User: The target is an aminoacyl-tRNA synthetase class I anticodon-binding domain-containing protein from a Candidatus Bathyarchaeota archaeon, possibly just one domain of it.

Target sequence: MKAVTLTPQEAEAVKALMDALRAAEGEDEFQSAVFDVARAAGMRPGKLFRVLYQILLGRPQGPRFGPYVVAMGKESVIRELEKTVSGR

Starting nanobody, numbered sequentially: QVQLQESGGGLVQAGGSLRLSCAASGSILEIYQADWDRQAPGKQRELVATIPDDDWGLYADSVKGRFTISRDNAKNTVYLQMNSLKPEDTAVYYCNAFISGRGEPNKNYWGQGTQVTVSS

Modelled complex:
């Protein structure tokens, strides 16, 4: 897996997203979480989506996020995000 | 009661162009993200293009450089400009969008589809 360097703002948004995903159920709530987190962080949602796909897929684009989380399992997605945020 | 309606499909010769439109109606607070998918006979539905709420469009490799997704938020309308069409582009094209509607949870809405047929 290729390392991804996050700005402090991006790291905080990803951490908040992990918490939001833990509380969410189903693809619509997973999708909404990205928009809600981005807005709370003062970040454009498109930028947050690109950061997430860079972490999860190694490229700045991917399938719709909500269905992706359903397909992969939210615990698996959260685990991958946590690795990047912790720098380990 | 948000609804999406596609238009602009039809028959076109290879090398030609079409512009698809997707008009969203109803009690819409915001369109968060919009996509165009397509499904050819006997194939799985595939994502063609997506536009988040910023100006950046993202595309499947098969259409990159030929198709352009755009949106007009004032009209709650999403477009797909399709240039240099190939017979392989023949499919039903579906608009879908993740929308915040008044009095409803955020969710994806889908149009009914519009047929695009590209003849050789």
């Amino acid at each position: 897996m290729k390392a991804v360097t996050l700005t402090p703002q991006e790291a905080e948004a990803v951490k908040a997203l992990m918490d939001a995903l833990r509380a969410a159920e189903g693809e619509d709530e997973f999708q909404s979480a990205v928009f809600d987190v981005a807005r709370a962080a003062g970040m454009r949602p498109g930028k947050l989506f690109r950061v997430l796909y860079q972490i999860l897929l190694g490229r700045p684009q991917g399938p719709r996020f909500g269905p992706y989380v359903v397909a992969m399992g939210k615990e698996s997605v959260i685990r991958e995000l946590e690795k990047t945020v912790s720098g380990r | 009661q948000v609804q999406l309606q596609e238009s602009g499909g039809g028959l076109v010769q290879a090398g030609g162009s079409l512009r698809l439109s997707c008009a969203a109606s109803g009690s819409i607070l915001e369109i968060y993200q919009a996509d165009w998918d397509r499904q050819a006979p006997g194939k799985q539905r595939e994502l063609v293009a997506t536009i988040p709420d910023d100006d950046w469009g993202l595309y499947a490799d098969s259409v990159k450089g030929r198709f352009t997704i755009s949106r007009d938020n004032a009209k709650n309308t999403v477009y797909l400009q399709m240039n240099s069409l190939k017979p392989e582009d023949t499919a039903v094209y579906y608009c879908n969008a993740f929308i915040s509607g008044r009095g409803e949870p955020n969710k994806n809405y889908w149009g009914q589809g519009t047929q695009v047929t590209v003849s050789s």

How does the nanobody sit?

Reply: It has no reliably predicted position on the target. Every structure and binding effect discussed here is computed, not measured.

User: The first round changes Asp35 to Pro in the binder's CDR1. What happens?

Reply: Without a dependable pose, Asp35 has no assignable partner. The variant ranks lower and remains unplaced, so contacts cannot explain the difference. Asp35 stays.

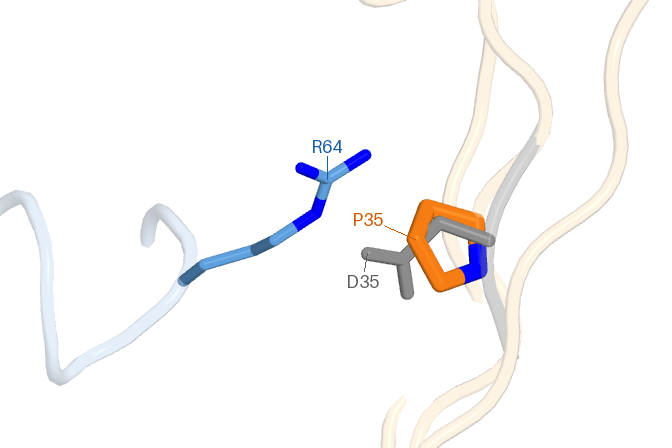
Asp35 to Pro with target Arg64; close-ups show old side chains gray, new ones orange and target residues blue. Throughout, dashed lines are the polar contacts of just the one model drawn; the text follows the consensus of the predictions, so the two can differ.

User: What about Tyr32 to Leu, also in CDR1?

Reply: Tyr32 likewise has no established contacts. Predicted affinity is higher, and this becomes the working design. A credible pose appears, with Leu32 against target Phe35. The smaller hydrophobic side chain probably fits beside that ring more easily.

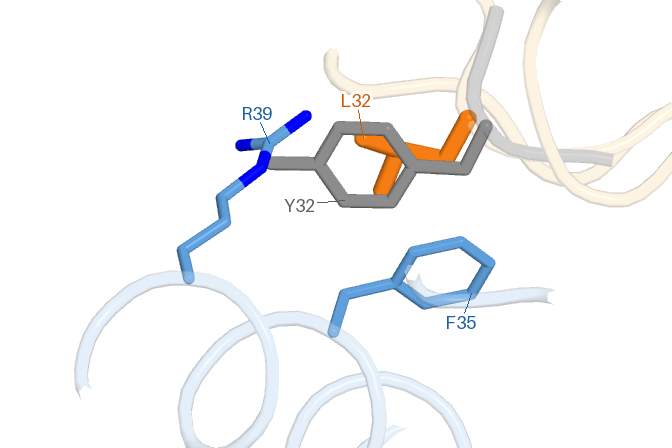
Tyr32 to Leu, with target Phe35 and Arg39.

User: And its neighbor, Gln33 to Tyr?

Reply: Gln33 hydrogen-bonds to target Gln31 and rests against target Phe35. The substitution ranks far lower, and the pose becomes uncertain. A bulky ring may be unable to reproduce the amide's hydrogen bond in that space.

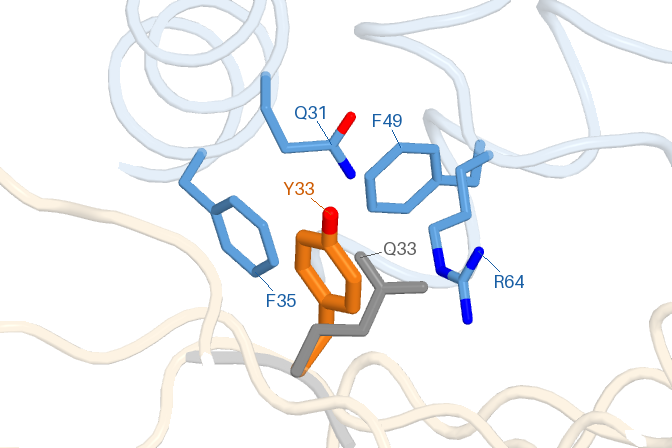
Gln33 to Tyr, with target Gln31, Phe35, Phe49 and Arg64.

User: How does Phe98 to Val fare in CDR3?

Reply: Phe98 lies across the target's helical residues Asp28, Gln31, Ser32 and Phe35. With valine, predicted affinity is far lower and no clear placement survives. Valine is probably too small to cover that surface.

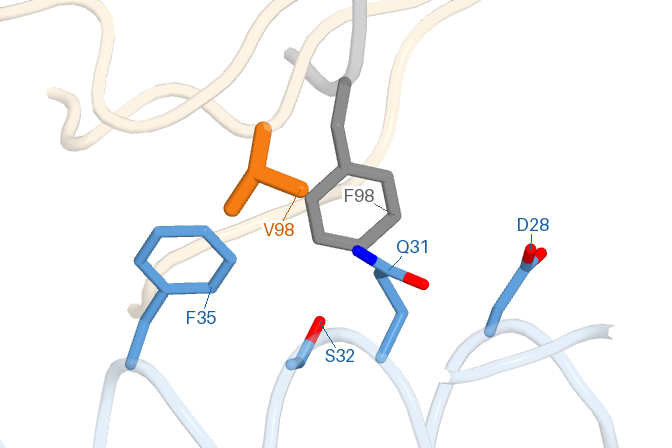
Phe98 to Val, with target Asp28, Gln31, Ser32 and Phe35.

User: Suppose Asp53 to Asn and Asp54 to Val in CDR2 accompany Phe98 to Leu.

Reply: Asp53 forms a salt bridge with target Arg44 and hydrogen-bonds to the backbone of target Gly46. Asp54 grazes Arg44, and Phe98 covers its helical patch. The combination ranks far lower, without a trustworthy pose. Lost charge or lost packing could be responsible; this round cannot separate them.

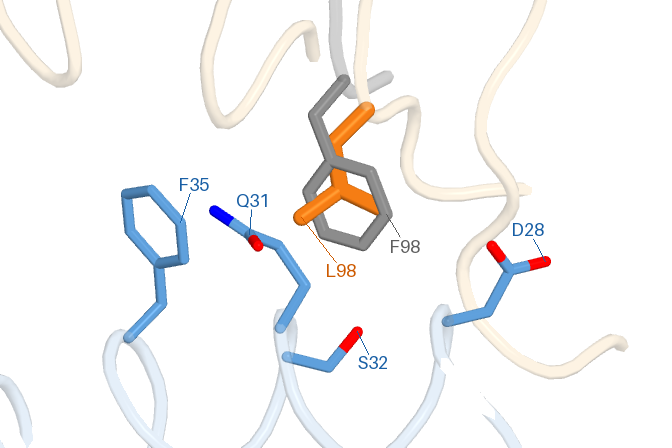
Phe98 to Leu, with target Asp28, Gln31, Ser32 and Phe35.

User: What does Asp55 to Ala do?

Reply: This CDR2 aspartate leans on target Arg44 and pairs with its charge. Predicted affinity is essentially unchanged, and the working design keeps Asp55. Alanine only brushes Arg44, and binder Asp53 loses its salt bridge too, suggesting that these charge pairs contribute little.

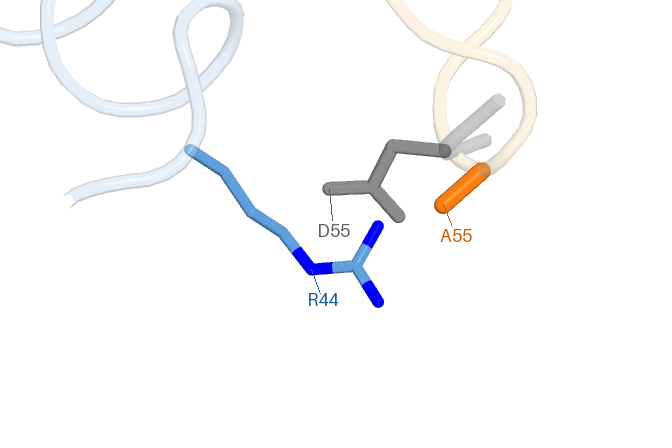
Asp55 to Ala, with target Arg44.

User: What about Asp53 to Glu, Asn96 to Phe and Phe98 to Leu together?

Reply: Asp53 engages target Arg44 and Gly46, Asn96 in CDR3 skims target Arg64, and Phe98 sits on the helical patch. This variant ranks far lower and cannot be placed reliably. Glutamate retains the charge, but extra length, new bulk at 96 or the missing ring at 98 could each matter.

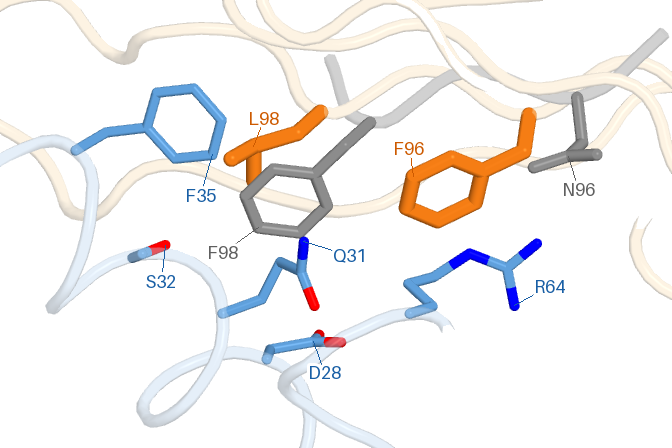
Phe98 to Leu and Asn96 to Phe, with target Asp28, Gln31, Ser32, Phe35 and Arg64.

User: And Phe98 to Leu alone?

Reply: This isolates the ring touching target Asp28, Gln31, Ser32 and Phe35. Predicted affinity is far lower, with no settled pose. Since neither leucine nor valine serves, the broad aromatic face seems important. This substitution could account for both combined results, leaving their other substitutions unjudged.

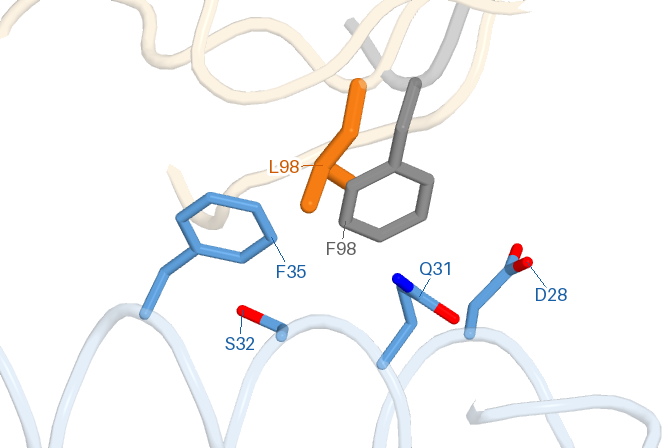
Phe98 to Leu, with target Asp28, Gln31, Ser32 and Phe35.

User: What comes of Leu32 to Asn?

Reply: Leu32 nestles against target Phe35. Asparagine ranks far lower and leaves the placement in doubt. Although similar in size, its polar amide is likely a poor partner for the ring.

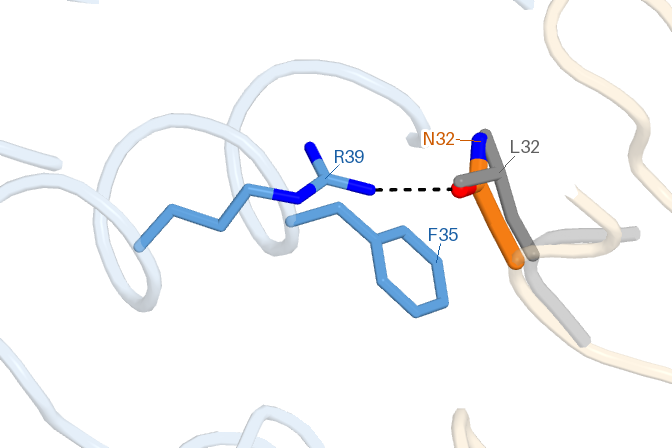
Leu32 to Asn, with target Phe35 and Arg39.

User: How about the binder's Asp35 to Ile?

Reply: In the working design, Asp35 rests on target Arg64. The substitution ranks lower. Isoleucine still touches Arg64, while binder Asp53 loses its salt bridge to target Arg44. A polar residue may better suit the arginine, though the contacts do not settle this.

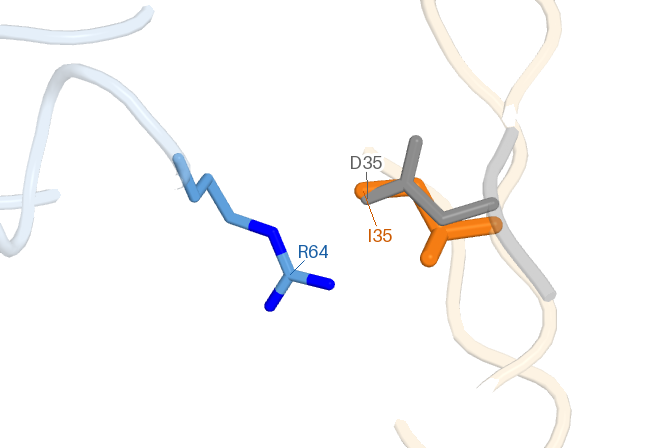
Asp35 to Ile, with target Arg64.

User: And Glu30 to Tyr in CDR1?

Reply: Glu30 makes a salt bridge with target Arg39. Predicted affinity is lower with tyrosine, and the pose is no longer dependable. Removing the charge or adding a ring may unsettle the loop.

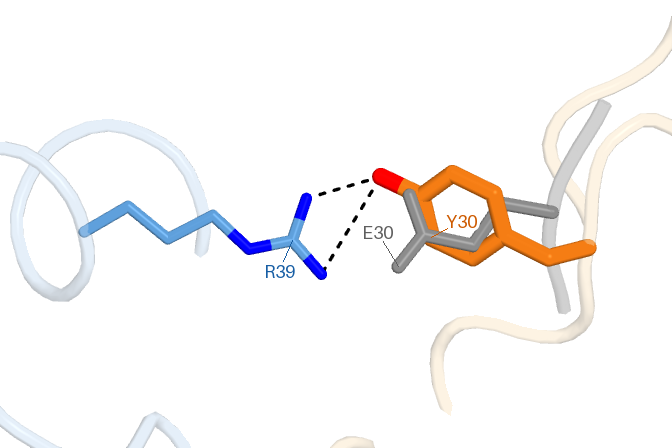
Glu30 to Tyr, with target Arg39.

User: What happens with Leu32 to Ile?

Reply: The contact concerned is again with target Phe35. The design ranks far lower and lacks a convincing pose. Hydrophobicity alone seems insufficient: isoleucine branches nearer the backbone, which may distort the fit.

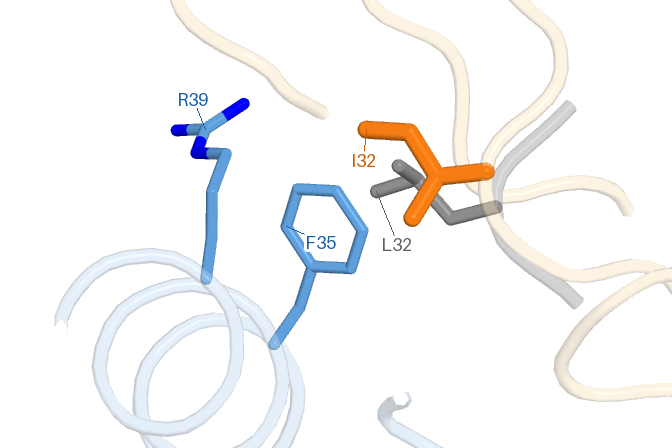
Leu32 to Ile, with target Phe35 and Arg39.

User: What about Leu58 to Gln in CDR2?

Reply: Leu58 lies against target Arg50. Glutamine ranks higher and enters the working design. It hydrogen-bonds to the backbone of target Pro60, so an amide plausibly suits this loop's available backbone groups. The gain comes despite binder Asp53 losing its salt bridge to target Arg44, and Asp55 its packing there.

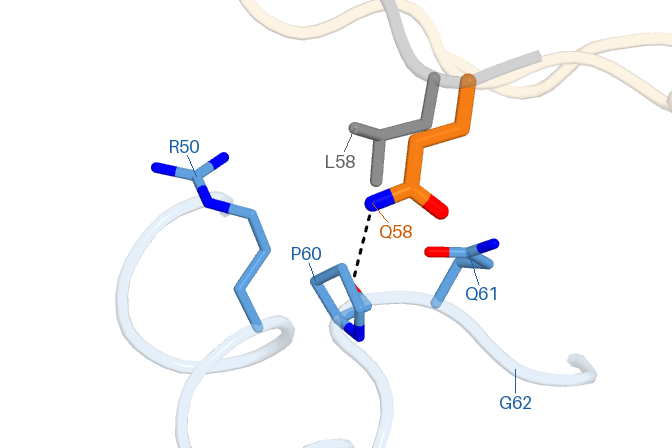
Leu58 to Gln, with target Arg50, Pro60, Gln61 and Gly62.

User: How do Leu32 to Pro, Gln33 to Leu and Pro52 to Met fare together?

Reply: Leu32 and Gln33 touch target Phe35, Gln33 also bonds to target Gln31, and Pro52 in CDR2 meets target Gly46 and Phe49. Predicted affinity is far lower, with no reliable placement. Disrupting CDR1 is a plausible cause, but no single substitution can be blamed.

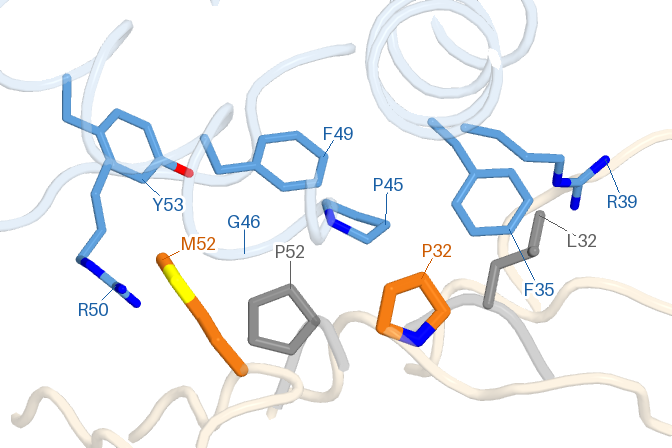
Pro52 to Met and Leu32 to Pro, with target Phe35, Arg39, Pro45, Gly46, Phe49, Arg50 and Tyr53.

User: And Pro52 to Ile by itself?

Reply: Proline's partners are target Gly46 and Phe49. The variant ranks far higher and becomes the working design. Ile52 keeps both and reaches target Phe35 and Pro45, probably filling this hydrophobic patch more completely. Binder Gln58 gains a hydrogen bond to the backbone of target Gly62, while binder Asp53 stops packing against Pro45.

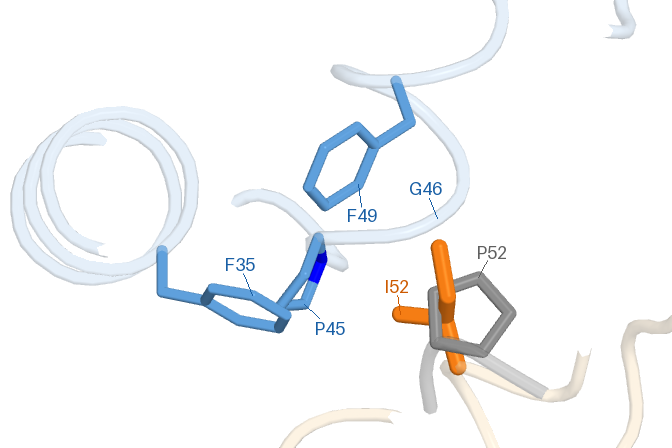
Pro52 to Ile, with target Phe35, Pro45, Gly46 and Phe49.

User: What about Leu32 to Met, Asp35 to Asn and Asn108 to Ser?

Reply: Leu32 touches target Phe35, Asp35 now both packs and forms a salt bridge with target Arg64, and Asn108 in CDR3 grazes target Asp28 and Arg64. Predicted affinity is higher, and all three are kept. Met32 stays on Phe35, Asn35 meets Arg64 without the salt bridge, and Ser108 brushes only Asp28. These contacts do not explain the gain, and no substitution earns individual credit.

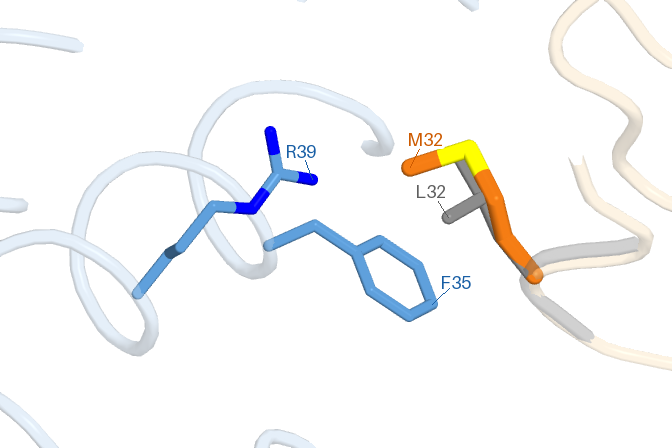
Leu32 to Met, with target Phe35 and Arg39.

User: Which design is best overall?

Reply: The one just formed, carrying Met32, Asn35, Ile52, Gln58 and Ser108. It ranks far higher than the start and has a confidently predicted interface.

Final sequence: QVQLQESGGGLVQAGGSLRLSCAASGSILEIMQANWDRQAPGKQRELVATIIDDDWGQYADSVKGRFTISRDNAKNTVYLQMNSLKPEDTAVYYCNAFISGRGEPNKSYWGQGTQVTVSS

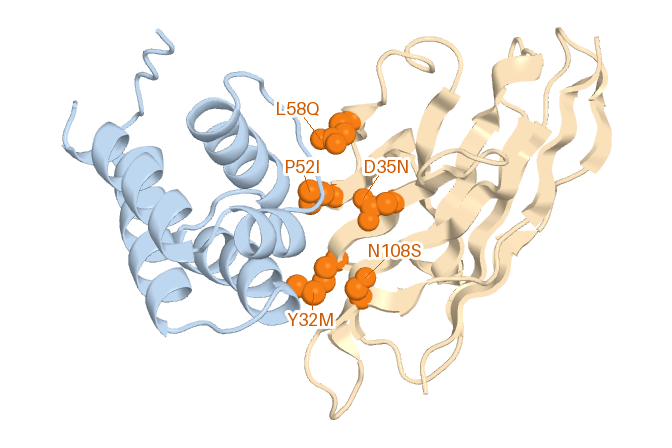
The final complex, with the target pale blue, the binder pale orange and side chains differing from the start as orange spheres.

User: What does this target want from a binder?

Reply: The predictions favor close-fitting hydrophobic side chains around target Phe35: aromatic Phe98, Ile52 reaching toward target Phe49, and leucine at 32, or methionine in the final combination.

They favor polar partners nearby, with Gln33 bonding to target Gln31 and Gln58 to the backbone of the target's Pro60 to Gly62 loop. In the final model, binder Asn35, Asp37, Asn96 and Trp110 surround target Arg64, while binder Asp53 and Asp61 pair with target Arg44 and Arg59. Most of these are not tested individually, and the Arg44 salt bridges appear dispensable.

The predictions disfavor smaller aliphatic residues at binder position 98, asparagine, isoleucine or tyrosine at 32, tyrosine at 30 or 33, and proline or isoleucine at 35.